# Editing an antibody against Trypanosoma glutaredoxin

A redox-active cysteine marks the active site of our target, a glutaredoxin from Trypanosoma. The binder is an antibody Fv, numbered sequentially along each chain.

Target: MSQLSSMLGTHKAVMFSWVSCPYCVRAEKLLRPMTNDFKIYHVDQMSEGEALRKEIYEKYQHETVPAIFINGKFVGGCSDVEQLDCEGRLAPLLA

Starting design: VH: EVKLEESGGGLVQPGGSMKLSCAASGFSISTSQVDWVRQSPEKGLEWVAEIRKGSKGAAIHYAESVKGRFTVSRDDSKSSVYLQMNSLRAEDTGIYYCSGRYFGYWGQGTLVTVSA VL: QVVLTQSPGIMSASPGEKVTITCSASSSVLFIYWFQQKPGTSPKLWIYSTSNLLSGVPARFRGSGSGTSYSLTISRMEAEDAATYYCQQISDTSSTFGGGTKLEIK

This is the structural model for those sequences.
């Protein structure tokens, strides 16, 4: 089991981010009111952070932050969760 | 260790051109954002341009004060970002910084003086 | 297009005094970043997302605000806090900085 797979299993929502990234800040402000079961990994402060980003890129073709997972499934970045919210599809995933 | 280093500044006459370089080490510029920010005593910090590769495709944006005159580009093989400045004006004078990881890291700056 | 107006432009504070620097936005923003800059050095990101201190920033610093009104507060001024502080807003296509506040020690 990869480290990424283990991390994805720890919380309903998991986000990989950089501390000062404004899109990560924006995504957090959307998600945090909707669920208490939410974990952010600041990959710019982790020794394994670049390896995790490389694995996410290899598996999901997503090379930027944030990288957001809900129920262990890749959702995308900030705009993708905002789109789900606009469509009324985000809250049911987090319920 | 993340490190950013600007170069290419100097004295130039109004209407002239200059190209600045930003060399990055310790992180990948191909998957991150680099911004150019300039500073003068009169205006303080002024954002100039961004270049990034996002999930929605490439994003290159300019401040209105430089749009049409400045062009940002990058060369991933040299881990470098460039700012081509054309039709320079006295108000473009200042210290030019490159910044990475969304303003978390800054170079030392390079001075550009536009004077007759 | 968002204009950030900082107040005051320059101020002095004695050691131990409370300091408040304001940043007013011409239209509503979601958050503000704050930078500290000392003479001869590059700006340092100090506070992100309005209220979150960067690692190594002393706990006497506090960021707050919402909408169009934001502030940076130092609960007890120390000599090392003398610097220029800038606020910043970041949108999808642009960014703007406030004009800066020069904070001096008395």

Every structure and every effect on binding here comes from computation, not experiment. Each mutant is compared with the parent, meaning the best design so far.

## Heavy-chain Arg101 to Lys, light-chain Phe31 to Leu

These edits exchange a cation in CDR-H3 and remove a ring from CDR-L1. The starting design cannot be placed reliably on the target, so the old contacts are unknown. The pair is predicted to make the binder less potent, and the parent stays. The mutant's placement is also uncertain, leaving the loss unexplained.

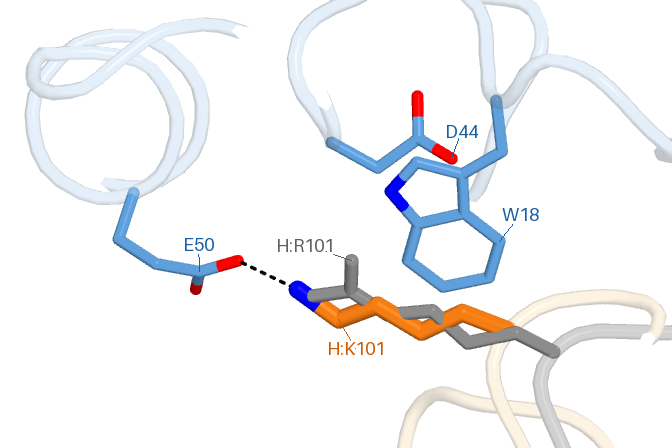
Heavy-chain Arg101 (gray) to Lys (orange), with target Trp18, Asp44 and Glu50 in blue. In every panel, a dashed line is a polar contact in that particular model; only those that persist from model to model count as bonds in the text.

## Heavy-chain Tyr102 to Leu

A branched aliphatic side chain replaces a CDR-H3 aromatic whose partners are unknown. Our screen predicts weaker binding, so the edit is dropped. The ring may matter, but no dependable structure shows why.

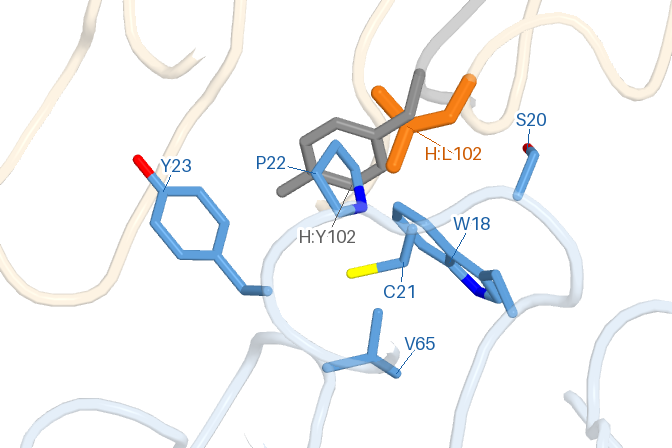
Heavy-chain Tyr102 to Leu, with target Trp18, Cys21, Pro22 and Tyr23.

## Light-chain Leu30 to Asp

A hydrophobic CDR-L1 residue, again without known contacts, becomes a short acid. The computed verdict is probable impairment, and leucine stays. The complex remains too uncertain to interpret.

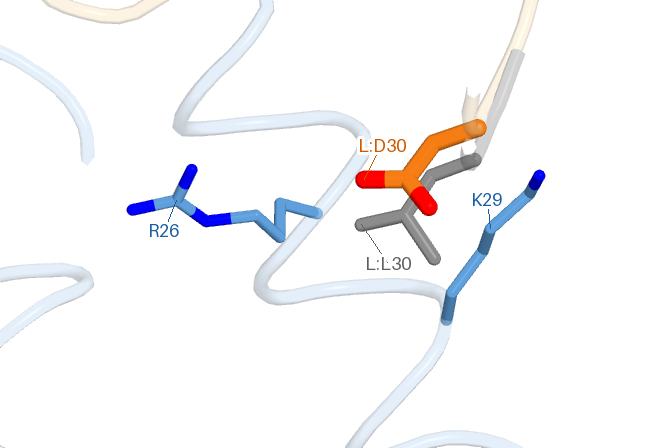
Light-chain Leu30 to Asp, with target Arg26 and Lys29.

## Heavy-chain Ser55 to Glu and Tyr102 to Phe

The still unplaced parent receives an acid in CDR-H2 and sheds a hydroxyl in CDR-H3. With both installed, it is expected to be a superior binder, and this mutant becomes the parent.

A credible complex now emerges. Heavy-chain Glu55 rests against target Gly77 and Cys78, hydrogen bonding to the backbone of Cys78 and Ser79 and to the Ser79 side chain. Heavy-chain Phe102 nestles among target Trp18, Cys21, Pro22 and Tyr23, a largely nonpolar patch suited to a ring. Either edit could account for the gain.

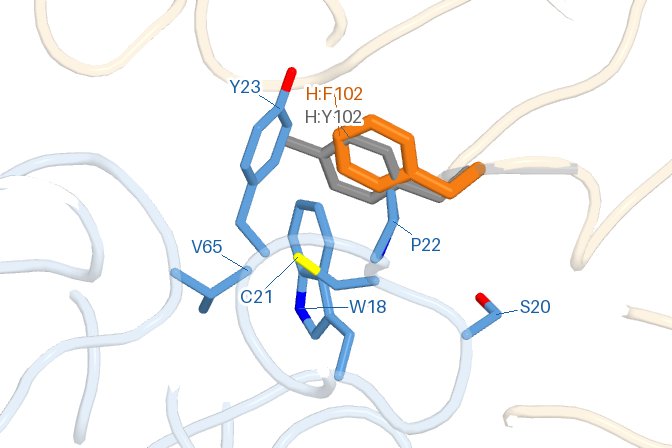
Heavy-chain Tyr102 to Phe, with target Trp18, Cys21, Pro22 and Tyr23.

## Heavy-chain Gly104 to Ala

This CDR-H3 glycine only grazes target Ser20. Modelling suggests that alanine renders the binder more potent, and it is carried forward. Alanine also just brushes Ser20, but heavy-chain Phe102 gains a backbone hydrogen bond to that serine. Replacing a flexible glycine may steady the loop.

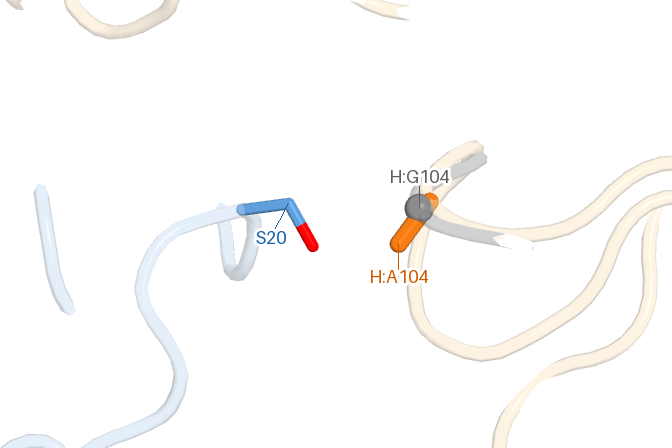
Heavy-chain Gly104 to Ala, with target Ser20.

## Light-chain Ser49 to Thr

This CDR-L2 serine lies against target Val25. Threonine is predicted to weaken binding greatly and is rejected. The mutant has no reliable placement; perhaps the extra methyl group crowds a close fit.

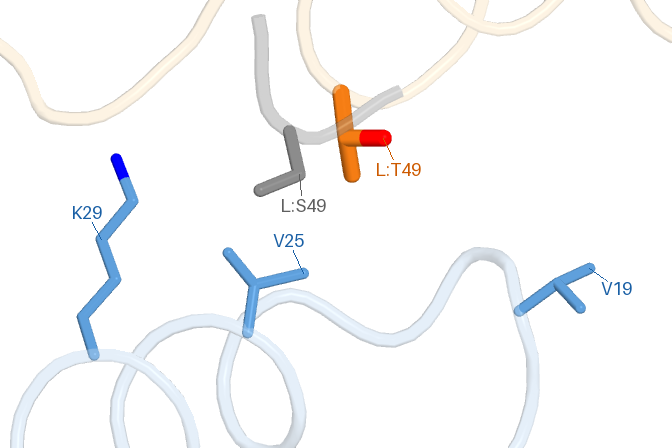
Light-chain Ser49 to Thr, with target Val19, Val25 and Lys29.

## Light-chain Tyr48 to Gly and Leu54 to Arg

The framework tyrosine covers target Val19 and Val25, while the CDR-L2 leucine scarcely reaches Val19. The prediction is severe impairment, so the parent stands. The complex again becomes uncertain. Stripping a ring from the valines is a plausible cause, though the new charge may contribute.

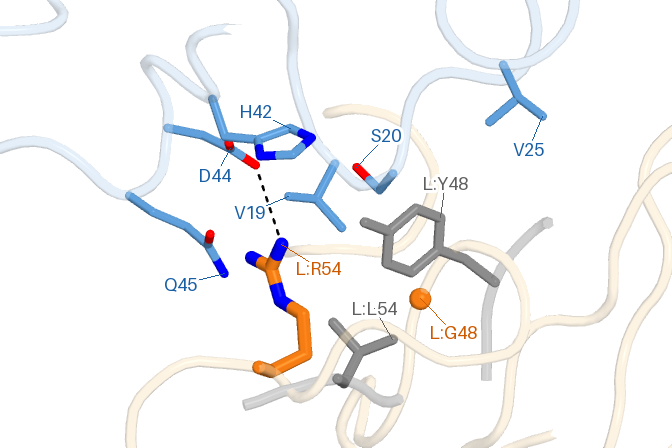
Light-chain Tyr48 to Gly and Leu54 to Arg, with target Val19, Val25 and His42.

## Heavy-chain Arg101 to Tyr, light-chain Leu30 to Glu

The arginine lies on target Trp18, makes a backbone hydrogen bond to Ser20 and forms a salt bridge with Glu50, though it sits near the like-charged Arg53. The leucine touches target Arg26. With both edits, we expect an inferior binder, and neither is kept.

Heavy-chain Tyr101 retains the target Trp18 and Ser20 contacts and adds Asp44, but offers Glu50 only a hydrogen bond. Light-chain Glu30 pairs with target Arg26, while light-chain Phe31 and Ile90 lose target Pro22. The new contacts apparently cannot repay the lost packing and the Glu50 salt bridge.

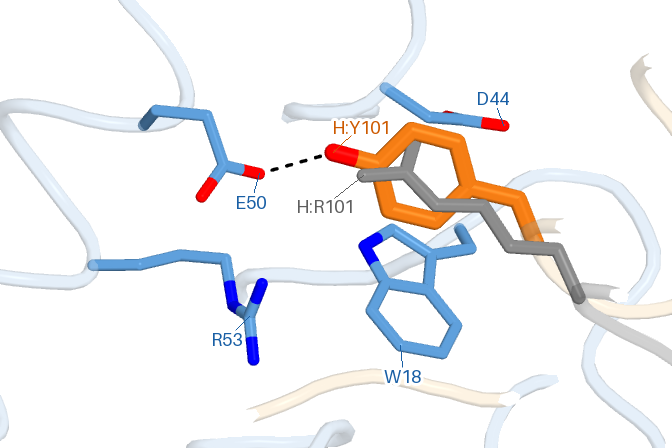
Heavy-chain Arg101 to Tyr, with target Trp18, Asp44, Glu50 and Arg53.

## Heavy-chain Phe102 to Tyr and Ala104 to Tyr

The phenylalanine occupies the patch around target Cys21, and the alanine hardly meets target Ser20. Together these edits are predicted to make the binder more potent, giving a new parent.

Heavy-chain Tyr102 keeps the same contacts, while heavy-chain Tyr104 hydrogen bonds to target Gln45. Heavy-chain Arg101 gains target Asp44 and is no longer close to Arg53. The longer reach at position 104 is a tempting explanation, but neither edit is tested alone.

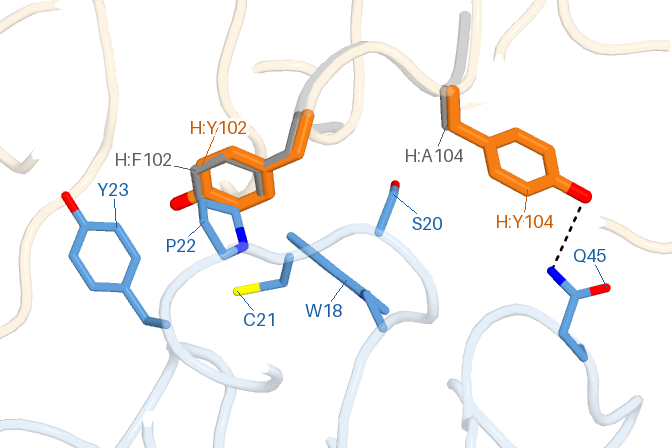
Heavy-chain Phe102 to Tyr and Ala104 to Tyr, with target Trp18, Ser20, Tyr23 and Gln45.

## Heavy-chain Glu55 to Leu

The glutamate touches target Gly77 and hydrogen bonds with Cys78 and Ser79, close to the like-charged Asp80. Our screen predicts weaker binding with leucine, so glutamate stays. Leucine finds no lasting contact, presumably because its side chain cannot accept hydrogen bonds.

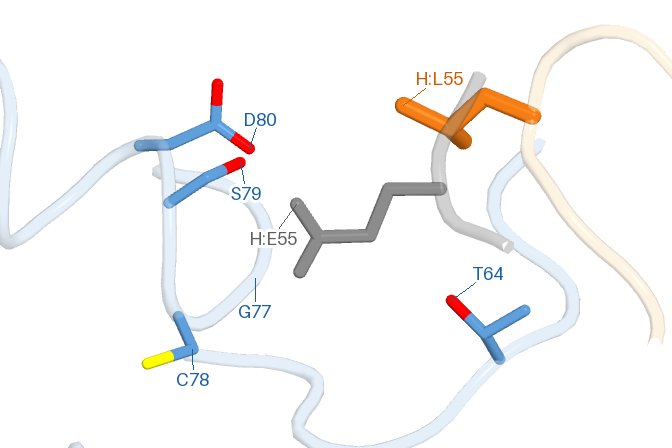
Heavy-chain Glu55 to Leu, with target Gly77, Cys78, Ser79 and Asp80.

## Light-chain Phe31 to Met

This ring spans target Pro22, Val25 and Lys29. The computed result is a large impairment, and the edit is discarded. Methionine retains only Val25, suggesting that a thin, flexible chain cannot replace a broad aromatic face.

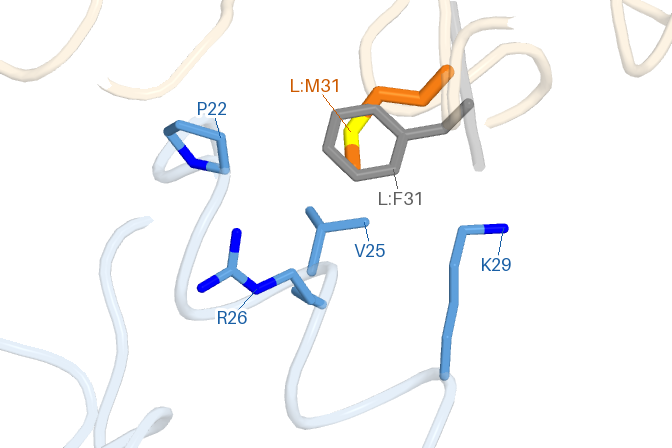
Light-chain Phe31 to Met, with target Pro22, Val25 and Lys29.

## Light-chain Leu30 to Phe and Ser49 to Asp

The leucine leans on target Arg26 and the serine on target Val25. With these edits installed, the binder is predicted to be far inferior, and the parent remains.

Both contacts survive, and light-chain Asp49 even adds a salt bridge with target Lys29, so the contacts do not explain the loss. Position 49 may tolerate little beyond serine, as the threonine mutant hints, but the phenylalanine could also be responsible.

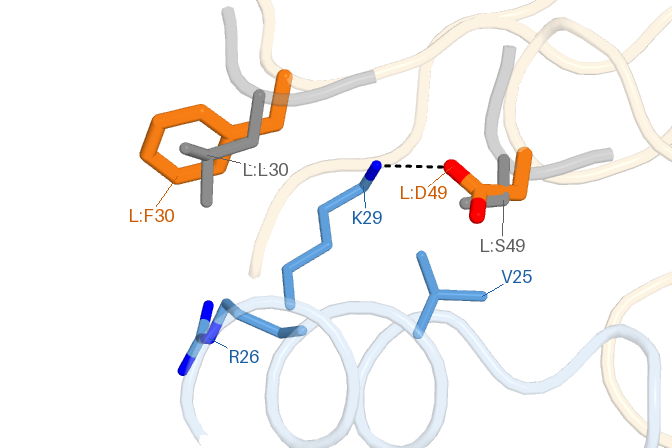
Light-chain Ser49 to Asp and Leu30 to Phe, with target Val25, Arg26 and Lys29.

## Heavy-chain Ser32 to Asp

This CDR-H1 serine sits against target Trp18. Aspartate is modelled as making the binder more potent, and it joins the parent.

The acid forms a salt bridge with target Arg53, which again lies near heavy-chain Arg101. Meanwhile, heavy-chain Glu55 loses its packing on target Gly77 and its hydrogen bonds to the target backbone. The new charge pair seems to outweigh those losses, perhaps partly by easing repulsion between the arginines.

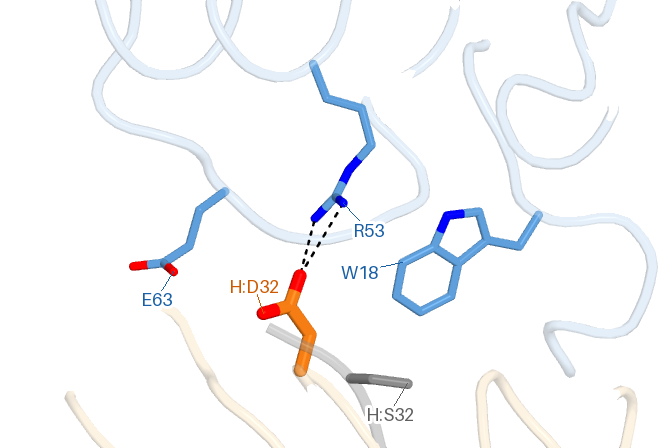
Heavy-chain Ser32 to Asp, with target Trp18, Arg53 and Glu63.

## Light-chain Phe31 to Val and Ser91 to Thr

The phenylalanine covers target Pro22, Val25 and Lys29, while the CDR-L3 serine skims target Tyr23. The pair is predicted to weaken binding sharply and is not kept.

Light-chain Val31 reaches only target Val25, and light-chain Thr91 grazes Pro22. CDR-H3 also loses contacts with target Val19, Ser20 and Tyr23, although heavy-chain Glu55 recovers some of its own. Given the methionine result, the missing ring is the likelier cause.

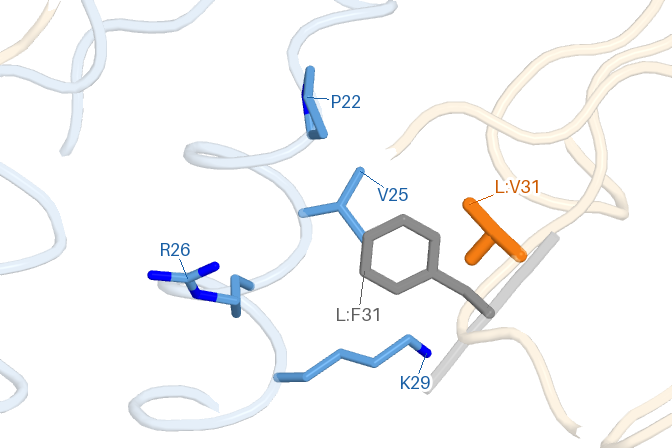
Light-chain Phe31 to Val, with target Pro22, Val25 and Lys29.

## Heavy-chain Asp32 to Thr

The parent's aspartate pairs with target Arg53. The forecast for threonine is probable impairment, so aspartate stays. Threonine rests on target Trp18, as serine does, with no salt bridge. Heavy-chain Arg52 also loses target Tyr23, and heavy-chain Arg101 its bridge to target Glu50. Both neutral residues trail aspartate, which points to charge as the useful feature.

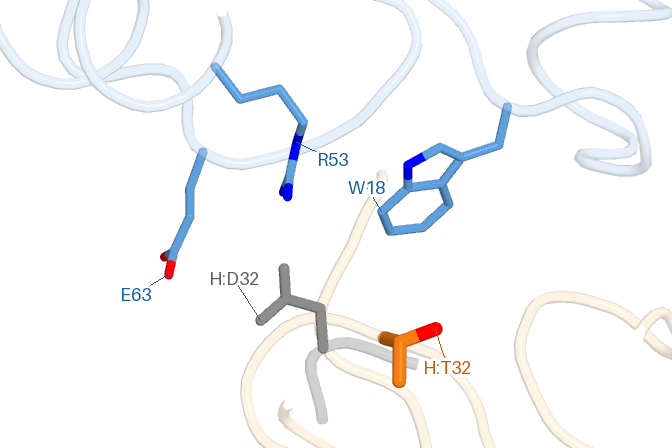
Heavy-chain Asp32 to Thr, with target Trp18, Arg53 and Glu63.

## Heavy-chain Arg52 to Tyr, light-chain Tyr33 to Thr

The arginine lies against target Tyr23 and hydrogen bonds to it. The light-chain tyrosine contacts target Ser20 and hydrogen bonds to its backbone. With both replaced, we expect a much poorer binder, and the parent is retained.

Each new side chain makes only glancing contact. CDR-H3 gains some contacts but loses its packing on target Tyr23 and hydrogen bonds to Ser20 and Gln45. Long hydrogen-bonding side chains probably suit these positions, though their contributions cannot be separated.

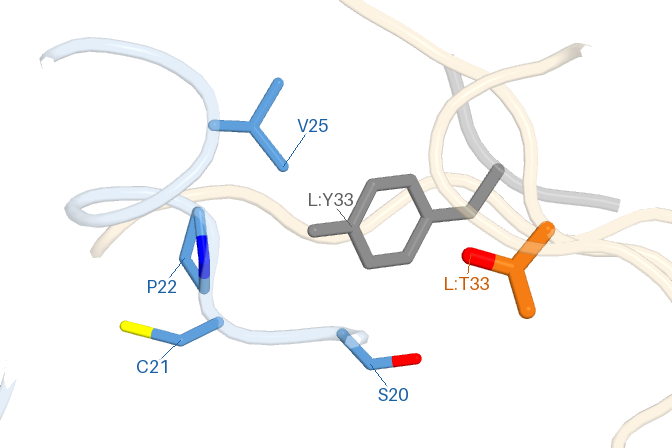
Light-chain Tyr33 to Thr, with target Ser20, Cys21, Pro22 and Val25.

## The resulting design

The best design carries heavy-chain Ser32 to Asp, Ser55 to Glu and Gly104 to Tyr, with heavy-chain Tyr102 restored and the light chain unchanged. It is predicted to bind far better than the start, through a confidently modelled interface.

Final design: VH: EVKLEESGGGLVQPGGSMKLSCAASGFSISTDQVDWVRQSPEKGLEWVAEIRKGEKGAAIHYAESVKGRFTVSRDDSKSSVYLQMNSLRAEDTGIYYCSGRYFYYWGQGTLVTVSA VL: QVVLTQSPGIMSASPGEKVTITCSASSSVLFIYWFQQKPGTSPKLWIYSTSNLLSGVPARFRGSGSGTSYSLTISRMEAEDAATYYCQQISDTSSTFGGGTKLEIK

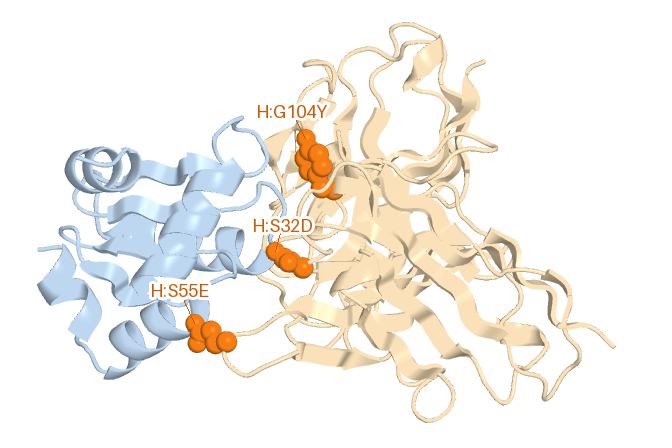
The whole final complex, with the target pale blue, the binder pale orange and side chains that differ from the start as orange spheres.

## What this target wants

The predictions favor aromatic rings over the target's nonpolar surface: at heavy-chain 102 against Trp18, Cys21, Pro22 and Tyr23, and at light-chain 31 across Pro22, Val25 and Lys29. Paired edits lend less direct support to light-chain Tyr48 over the target's valines, light-chain Tyr33 at target Ser20, heavy-chain Tyr104 at target Gln45 and heavy-chain Arg52 at target Tyr23.

Around this core they favor matched charges, with heavy-chain Asp32 facing target Arg53 and, less certainly, heavy-chain Arg101 facing target Glu50. Glutamate is preferred to leucine at heavy-chain 55, although its hydrogen bonds are absent from the final model.

The predictions argue against trading the central rings for aliphatic side chains, enlarging light-chain Ser49 or placing an acid at light-chain 30. They also caution against trusting a salt bridge alone, since the mutants that add one to target Arg26 or Lys29 are both computed to bind worse.